# Mutating a minibinder against a LysR substrate-binding domain-containing protein

The target is a LysR substrate-binding domain-containing protein from Pseudomonadota.

Target sequence: MDVPSPLARLILVPALPAFHARYPDIQIDMGVSDRGVDLIGDNVDCVLRGGQITDQSLIARHVGDLQIGVYVAPSYVERLGAPAHPRELQNTDHCIVGFLSSRTSKIDPLVLCSENERIEITGNYVLAVDDGNAYLEAGLVGLGVIALPNYMAAAHQAVGALIPLFTQWRISPMPLYLAFPPNRHVNAKLRVFIDWIVEVMLQHVPIANNQ

Starting binder sequence: PSEEDLKNYAAVIDVVLKLLEEPGNEEKAKKVLVKGFKKYVSPELAEIYRRIIERNKNKEALEQIVASGPFSNLKPADEEAKKEVEELLKEALS

Predicted complex (target, then binder):
């Protein structure tokens, strides 16, 4: 399978001992990347990804929604203050850490919604990365404001290493999909593994219900 | 930080929030927060937060930091943590 590195580290790999105890004969080869893979061309049995799956030859199961928050390190706040409004990230001394889309090779814009307003921020940056762990680390060292899945931020927030910003604004949750070939190409071991991934992902990143 | 350290820090946060319920306790609340940070979490983060709080000399800045930062994801303090923190903070609270 192929999976984004932070999900592997923080969700899937920690849950694997229980899977191995239930299914000791199933071997798992896990590629970890925030880059897209060609499931057939790279000979991969299934892929876990954020965002919609556009390949109509694949089955895509919705396995959870990543709740996204905006965060900043205290070292950034000491240096530049905490921006009070998302528009302060534009045309000021405030900056972001950029995240390079694997699809476009461009910086993903930060899109925030309140009750009456939607804004899109493209902010200044000194660093852009294409990996979620590097992105988190860049945020932690105070290089800029980051938009991060809440499950990644939780431990850092608990110790004061990340400070949430713009908490009255919302970012659309990122849907997670598990993609794999149609049933005629799925063997019993792959079926068992797919069902386990769905179970684990829904426990950690439940489907949003417009809290 | 160990799980025990984070429980002790949660007890520190409880003390800070109690102090902030009454006006005039802002300096004491700052001292308690910084002391707990240094002891249980990180001397480096504690110094950064101390400078942020001193730069913003009002209750709202301190409350924002406590409500938005480490409070939201800590496991609750247990009775051992409360006892440990009472001893640590004895002079700061007297």
């Amino acid at each position: 399978m192929d999976v984004p590195s932070p999900l592997a580290r923080l969700i899937l790999v920690p849950a694997l001992p229980a899977f191995h105890a239930r299914y000791p004969d199933i071997q798992i080869d896990m590629g970890v990347s925030d880059r897209g893979v060609d499931l057939i061309g790279d000979n991969v049995d299934c892929v876990l990804r954020g965002g919609q799956i556009t390949d109509q030859s694949l089955i895509a199961r919705h396995v959870g929604d990543l709740q996204i928050g905006v965060y900043v390190a205290p070292s950034y706040v000491e240096r530049l203050g905490a921006p009070a409004h998302p528009r302060e990230l534009q045309n000021t001394d405030h900056c972001i850490v950029g995240f390079l889309s694997s699809r476009t090779s461009k910086i993903d814009p930060l899109v925030l919604c309140s009750e009456n307003e939607r804004i899109e921020i493209t902010g200044n940056y000194v660093l852009a990365v294409d990996d979620g762990n590097a992105y988190l680390e860049a945020g932690l060292v105070g290089l800029g404001v980051i938009a991060l899945p809440n499950y990644m931020a939780a431990a850092h927030q608990a110790v004061g290493a990340l400070i949430p910003l713009f908490t009255q604004w919302r970012i659309s949750p990122m849907p997670l999909y598990l993609a794999f070939p149609p049933n005629r190409h799925v063997n019993a071991k792959l079926r068992v593994f797919i069902d386990w991934i769905v179970e684990v992902m829904l426990q950690h990143v439940p489907i949003a219900n417009n809290q | 930080p160990s799980e025990e350290d984070l429980k002790n820090y949660a007890a520190v946060i409880d003390v800070v929030l109690k102090l902030l319920e009454e006006p005039g306790n802002e300096e004491k609340a700052k001292k308690v927060l910084v002391k707990g940070f240094k002891k249980y979490v990180s001397p480096e983060l504690a110094e950064i937060y101390r400078r942020i709080i001193e730069r913003n000399k009002n209750k709202e800045a301190l409350e924002q930091i406590v409500a938005s930062g480490p409070f939201s994801n800590l496991k609750p303090a247990d009775e051992e943590a409360k006892k440990e923190v009472e001893e640590l903070l004895k002079e700061a609270l007297s």

Every structure and every effect on binding described here comes from computation, not from an experiment.

## Arginine 55 to glutamine, proline 70 to lysine

Mutating the binder's arginine 55 to glutamine and proline 70 to lysine sends computed binding far below that of the starting design, our first reference. In the reference, Arg55 on helix 3 hydrogen-bonds to the backbone of target Glu78, and Pro70 on helix 4 rests against target Val159 and Gly160. The variant cannot be placed reliably on the target, so its contacts are unknown, and either mutation could be responsible.

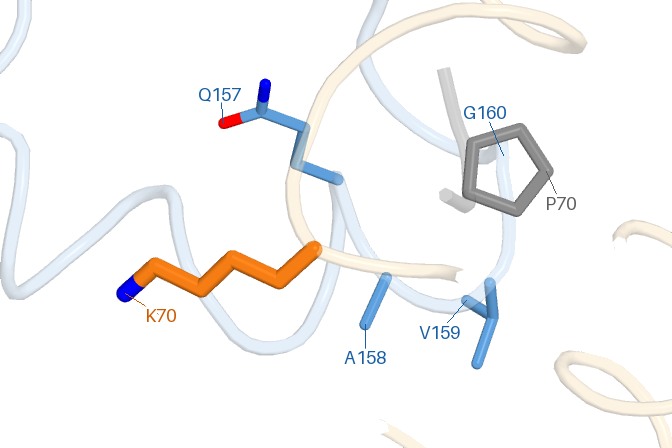
Proline 70 to lysine, overlaid on the reference pose near target Gln157, Ala158, Val159 and Gly160, with the old side chain gray, the new one orange and the target's residues blue. Each close-up shows one of several predicted models, with close polar atoms joined by dashes; the text goes by what most predictions agree on, which may be fewer bonds.

## Proline 70 to alanine

With proline 70 to alanine alone, computed binding goes down. Ala70 gives up the ring's contact with target Val159 and Gly160 and only grazes Gln157 and Ala158. Its methyl group probably offers too little to replace the lost packing, so the reference is unchanged.

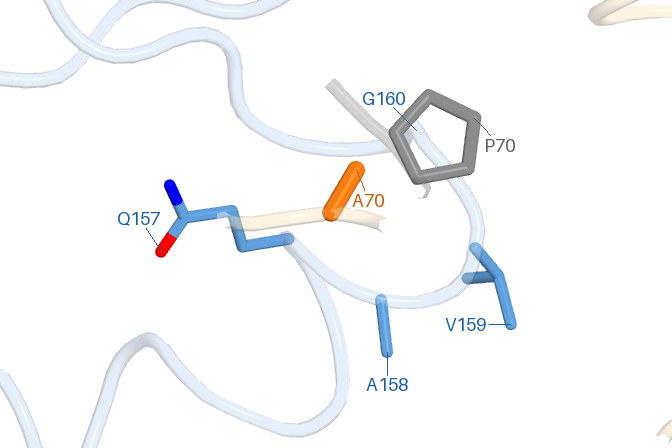
Proline 70 to alanine beside target Gln157, Ala158, Val159 and Gly160.

## Tyrosine 9 to phenylalanine, glutamine 64 to lysine

The variant combining tyrosine 9 to phenylalanine and glutamine 64 to lysine is expected to be a stronger binder, and it becomes the reference. On helix 1, Tyr9 has no lasting target contact, while Phe9 brushes target Ala158. Position 64 on helix 4 makes no consistent contact in either form. Elsewhere, binder Phe71 gains packing against target Val159. The benefit may therefore be indirect, and it cannot be assigned to one mutation.

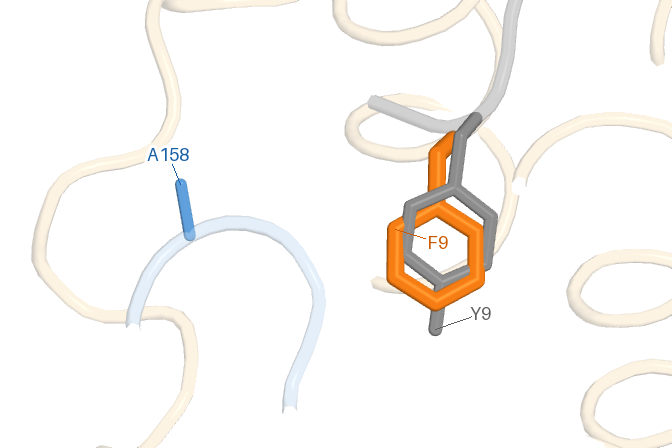
Tyrosine 9 to phenylalanine beside target Ala158.

## Isoleucine 48 to phenylalanine, phenylalanine 71 to valine

Pairing isoleucine 48 to phenylalanine with phenylalanine 71 to valine takes computed binding down sharply. In the reference, Ile48 on helix 3 lies against target Pro74 and Ser75, and Phe71 on helix 4 covers target Val159 and Gly160. No dependable binding arrangement emerges for the variant. Both replacements are still hydrophobic, which suggests a problem of size or shape at one or both positions.

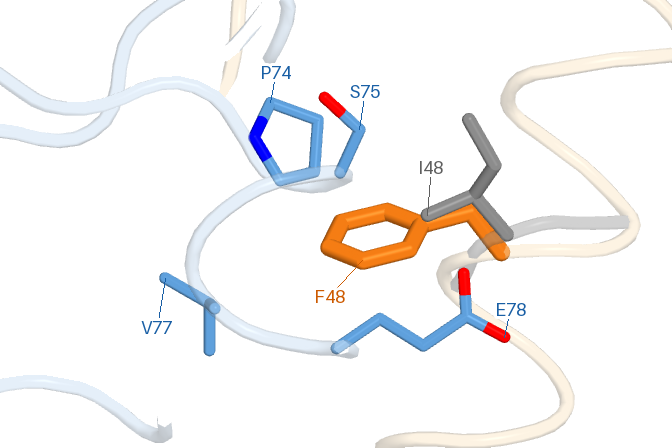
Isoleucine 48 to phenylalanine, overlaid on the reference pose near target Pro74, Ser75, Val77 and Glu78.

## Phenylalanine 9 to tyrosine, isoleucine 48 to arginine

Reverting phenylalanine 9 to tyrosine while mutating isoleucine 48 to arginine is expected to give a much weaker binder. The mutations affect Phe9's light touch on target Ala158 and Ile48's packing on target Pro74 and Ser75, and the new complex is too uncertain to interpret. A long, charged arginine plausibly suits the nonpolar proline ring poorly, although the reversion may also contribute.

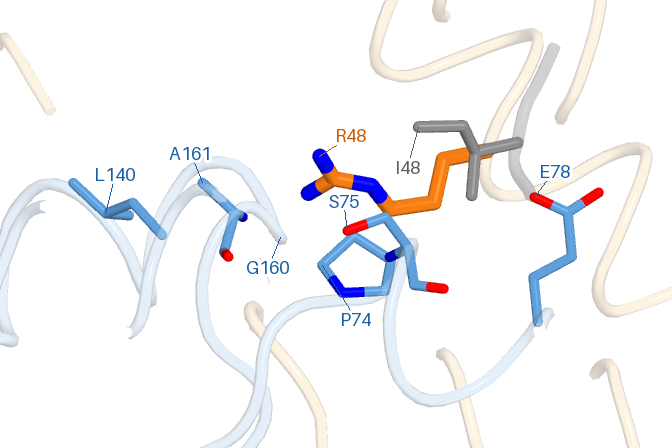
Isoleucine 48 to arginine, overlaid on the reference pose among target residues including Pro74, Ser75 and Glu78.

## Leucine 45 to isoleucine, asparagine 73 to isoleucine

Leucine 45 to isoleucine plus asparagine 73 to isoleucine leaves computed binding about level, and neither is kept. On helix 3, Leu45's packing against target Ala161 becomes a faint contact with Val159, Gly160 and Ala161. On helix 4, Asn73 hydrogen-bonds to target Gln157 and the Ala154 backbone, whereas Ile73 simply packs against Ala154, Gln157 and Ala158. Binder Ser72 also loses its bond to Gln157. Nonpolar contact seems able to stand in for hydrogen bonds along this target helix.

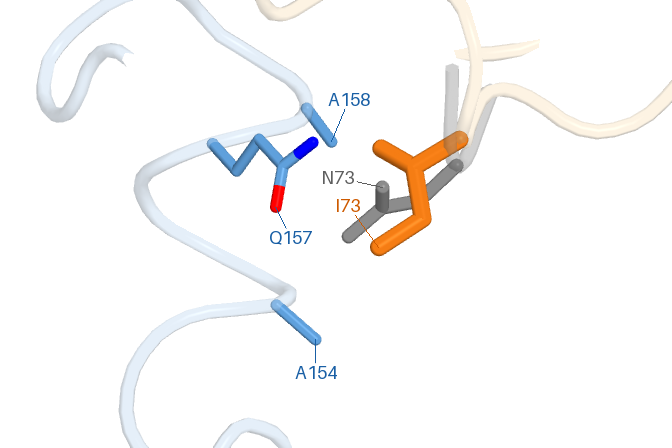
Asparagine 73 to isoleucine beside target Ala154, Gln157 and Ala158.

## Proline 70 to methionine

With proline 70 to methionine, computed binding goes up, making this variant the reference. Pro70 contacts target Gly160 and Ile163. Met70 lies across Ile163 and Pro164, and its backbone hydrogen-bonds to Gln157. Binder Phe71 adds contact with target Ala158, while Ser72 loses its bond to Gln157. A flexible, nonpolar methionine probably suits this hydrophobic stretch of loop, and removing the proline ring may also let the backbone adjust.

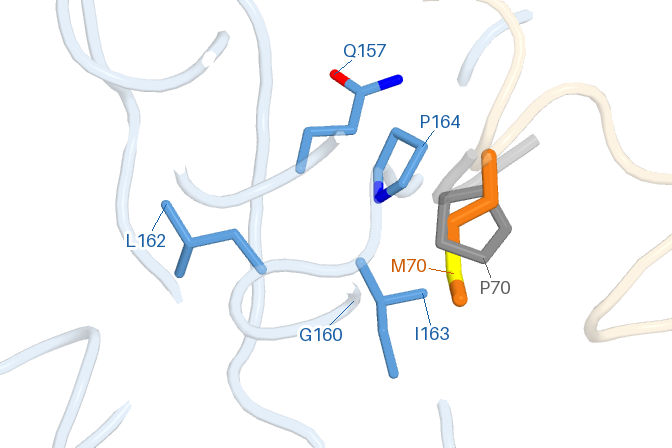
Proline 70 to methionine beside target Gln157, Gly160, Leu162, Ile163 and Pro164.

## Tyrosine 49 to phenylalanine

Tyrosine 49 to phenylalanine removes just a hydroxyl, and computed binding goes down steeply. Tyr49 on helix 3 sets its ring against target Pro74, Gly160 and Ile163 and hydrogen-bonds to the Gly160 backbone. Phenylalanine retains the ring but cannot form that bond, and the variant has no well-defined position on the target. This single mutation points to the hydroxyl as an anchor.

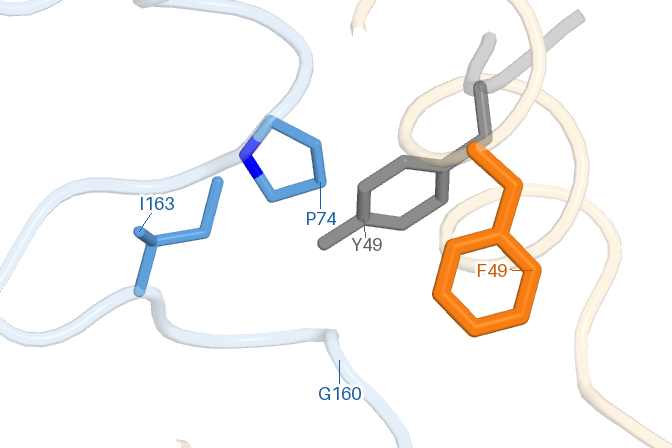
Tyrosine 49 to phenylalanine, overlaid on the reference pose near target Pro74, Gly160 and Ile163.

## Tyrosine 49 to arginine

The variant carrying tyrosine 49 to arginine is expected to be a far weaker binder, and its placement is again unresolved. Arginine can donate hydrogen bonds, so a donor alone appears insufficient. The site probably needs tyrosine's rigid ring to fit against target Pro74 and Ile163 while aiming the hydroxyl at the Gly160 backbone.

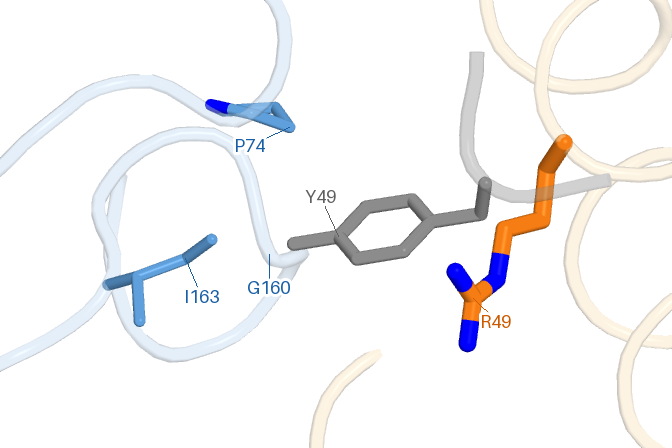
Tyrosine 49 to arginine, overlaid on the reference pose near target Pro74, Gly160 and Ile163.

## Phenylalanine 9 to leucine, leucine 74 to tyrosine

After phenylalanine 9 to leucine and leucine 74 to tyrosine, computed binding goes down by a wide margin. Leu9 skims target Ala158, as Phe9 does, and also Val159. In a binder loop, Tyr74 keeps leucine's packing on Ala158 and adds a hydrogen bond to its backbone. Binder Pro1 and Leu45 gain contact with target Val159 and Pro74, respectively.

Against these gains, binder Met70 loses its backbone bond to Gln157 and Phe71 leaves Ala158. Those losses may matter, but the contacts do not readily explain so large a drop.

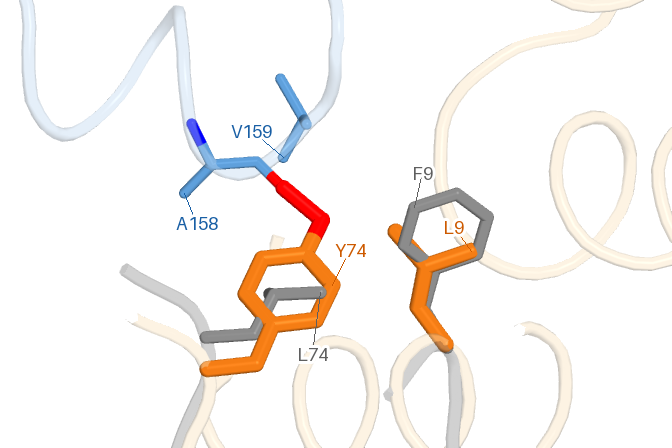
Leucine 74 to tyrosine and phenylalanine 9 to leucine beside target Ala158 and Val159.

## Isoleucine 48 to glutamine, leucine 74 to proline

Together, isoleucine 48 to glutamine and leucine 74 to proline are expected to make a much weaker binder. Gln48 still meets target Pro74 but no longer Ser75, and the binder's new proline loses leucine's contact with target Ala158. Met70's bond to target Gln157 and Phe71's packing on Ala158 disappear again. Both variants that replace Leu74 share those losses, hinting that it helps seat the end of helix 4, though neither tests it alone.

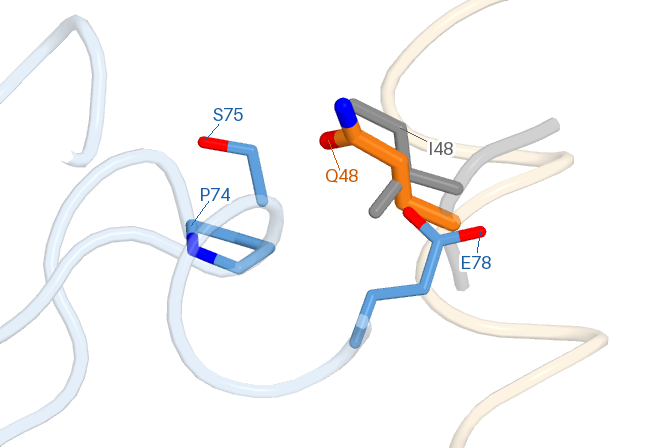
Isoleucine 48 to glutamine beside target Pro74, Ser75 and Glu78.

## Phenylalanine 71 to arginine, asparagine 73 to valine

Combining phenylalanine 71 to arginine with asparagine 73 to valine brings computed binding up, and both enter the reference. Phe71 covers target Ala158, Val159 and Gly160, whereas Arg71 has no persistent contact. Val73 packs against target Ala154, Gln157 and Ala158, which Asn73 only brushes in the outgoing reference. A small hydrophobic side chain is a plausible match for the two alanines.

The wider interface also shifts. Binder Phe37 picks up target Gly160, Val66 meets Ile163, and the Gly69 backbone bonds to Gln157. Meanwhile, binder Leu45, Ile48 and Arg51 lose packing on target Ala161, Ser75 and Glu78, respectively. The gain could reflect this reseating as much as either new side chain.

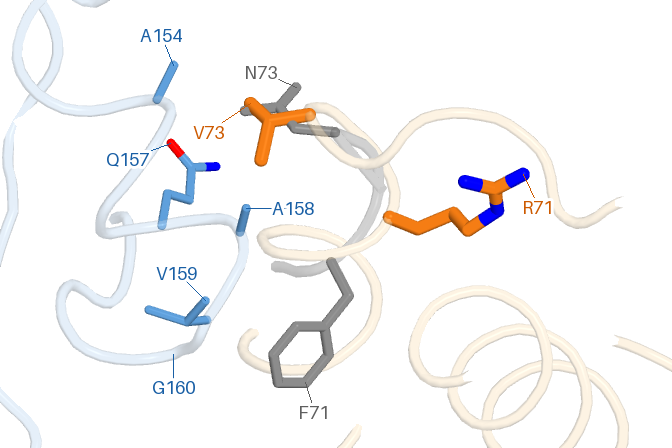
Asparagine 73 to valine and phenylalanine 71 to arginine beside target Ala154, Gln157, Ala158, Val159 and Gly160.

## Phenylalanine 9 to methionine, isoleucine 52 to alanine

With phenylalanine 9 to methionine and isoleucine 52 to alanine, computed binding hardly moves, so the reference stands. Met9 loses a marginal contact with target Ala158. On helix 3, Ala52 still reaches target Val77 and Glu78, as Ile52 does. Binder Leu45 gains packing on target Pro74, and Ile48 and Arg51 on Glu78, so neighbors may compensate for the smaller side chain.

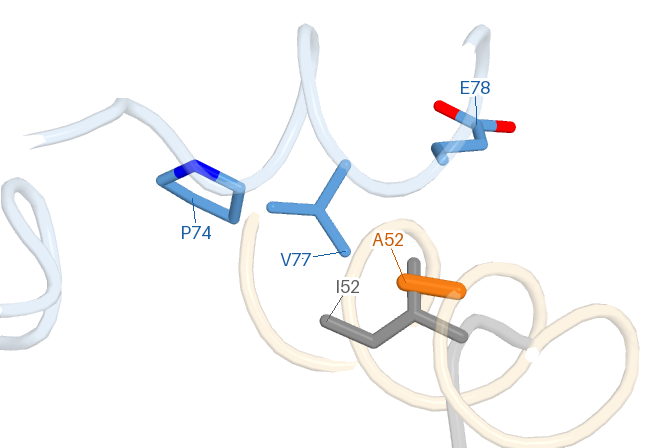
Isoleucine 52 to alanine beside target Pro74, Val77 and Glu78.

## Methionine 70 to serine, valine 73 to isoleucine

The variant with methionine 70 to serine and valine 73 to isoleucine is expected to bind about as well as the reference, and is not carried forward. Met70 now rests on target Gly160. Ser70 instead contacts Ala158 and hydrogen-bonds to the backbones of Gln157 and Ala158. These bonds may offset the lost packing, something alanine's side chain cannot offer. Ile73 meets the same target residues as Val73, and binder Phe9 gains contact with target Val159.

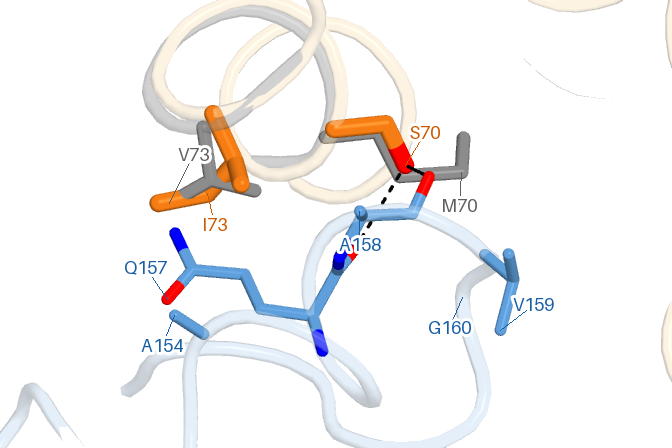
Methionine 70 to serine and valine 73 to isoleucine beside target Ala154, Gln157, Ala158, Val159 and Gly160.

## Tyrosine 49 to methionine, methionine 70 to arginine

Tyrosine 49 to methionine with methionine 70 to arginine drives computed binding far down. Both original side chains touch target Gly160, and the variant yields no trustworthy complex. Met49 is hydrophobic but cannot reproduce tyrosine's bond to the target backbone. That fits the earlier results at this position, although Arg70 may add a penalty of its own.

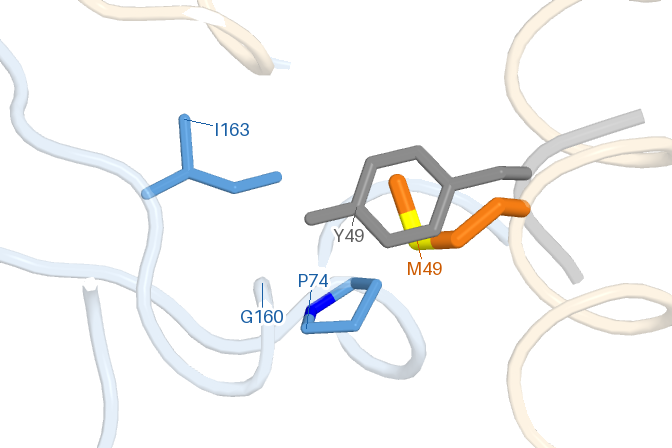
Tyrosine 49 to methionine, overlaid on the reference pose near target Pro74, Gly160 and Ile163.

## Phenylalanine 37 to tryptophan, tyrosine 49 to alanine

From phenylalanine 37 to tryptophan and tyrosine 49 to alanine, a much weaker binder is expected, with no clear placement on the target. Alanine removes both the ring that meets target Pro74, Gly160 and Ile163 and the hydroxyl that bonds to Gly160. Phe37 on helix 2 also lies against Gly160, so tryptophan might crowd that spot, but the two effects cannot be separated.

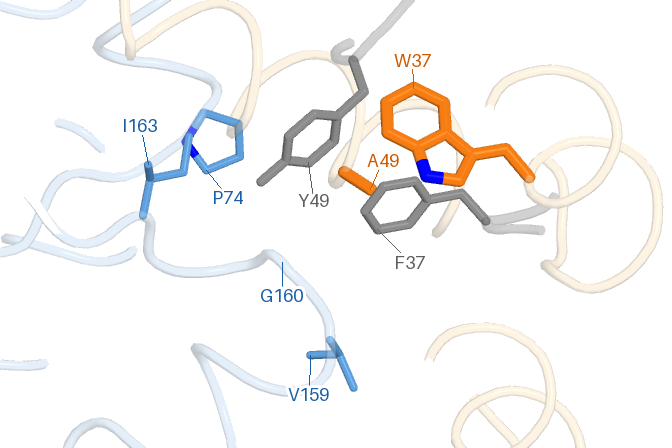
Tyrosine 49 to alanine and phenylalanine 37 to tryptophan, overlaid on the reference pose near target Pro74, Val159, Gly160 and Ile163.

## The final design

The best design overall carries tyrosine 9 to phenylalanine, glutamine 64 to lysine, proline 70 to methionine, phenylalanine 71 to arginine and asparagine 73 to valine. It is expected to be a far stronger binder than the starting design, and its interface is predicted with confidence.

Final binder sequence: PSEEDLKNFAAVIDVVLKLLEEPGNEEKAKKVLVKGFKKYVSPELAEIYRRIIERNKNKEALEKIVASGMRSVLKPADEEAKKEVEELLKEALS

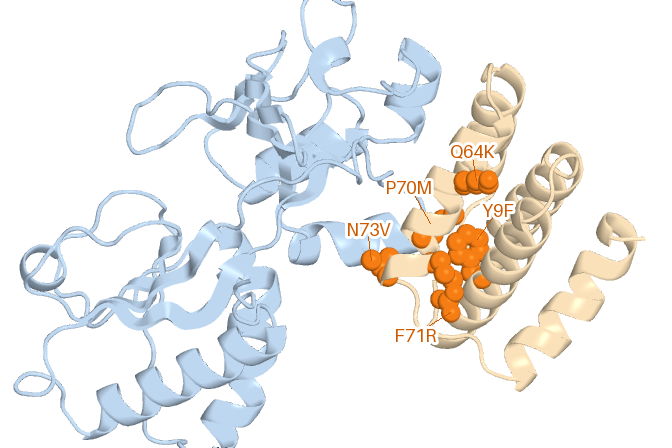
The whole final complex, with the target pale blue, the binder pale orange and the side chains that differ from the start as orange spheres.

## What this target wants from a binder

Above all, the predictions favor tyrosine at binder position 49, with its ring against target Pro74, Gly160 and Ile163 and its hydroxyl bonded to the Gly160 backbone. Nonpolar binder residues cover the surrounding surface: Pro1 and Val41 on target Val159, Phe37 on Gly160, Ile48 on Pro74 and Val66 on Ile163. Binder Arg51 and Arg55 form salt bridges with target Glu78, though neither is tested alone. Next to them, position 52 appears to accept isoleucine or alanine.

Along target Ala154, Gln157 and Ala158, the predictions favor valine or isoleucine at binder position 73 and leucine at 74, with Ser72 and the Gly69 backbone hydrogen-bonding to Gln157. Position 70 is suited by methionine for packing or, in one paired variant, serine for hydrogen bonds. Position 71 need not touch the target when Val73 is present.

The clearest thing to avoid is replacing Tyr49, and alanine in place of Pro70 also lowers computed binding. Every variant that replaces Ile48 or Leu74, or puts a positive charge at 70, is expected to be a much weaker binder. Each of those carries a second mutation, however, so these warnings are less certain.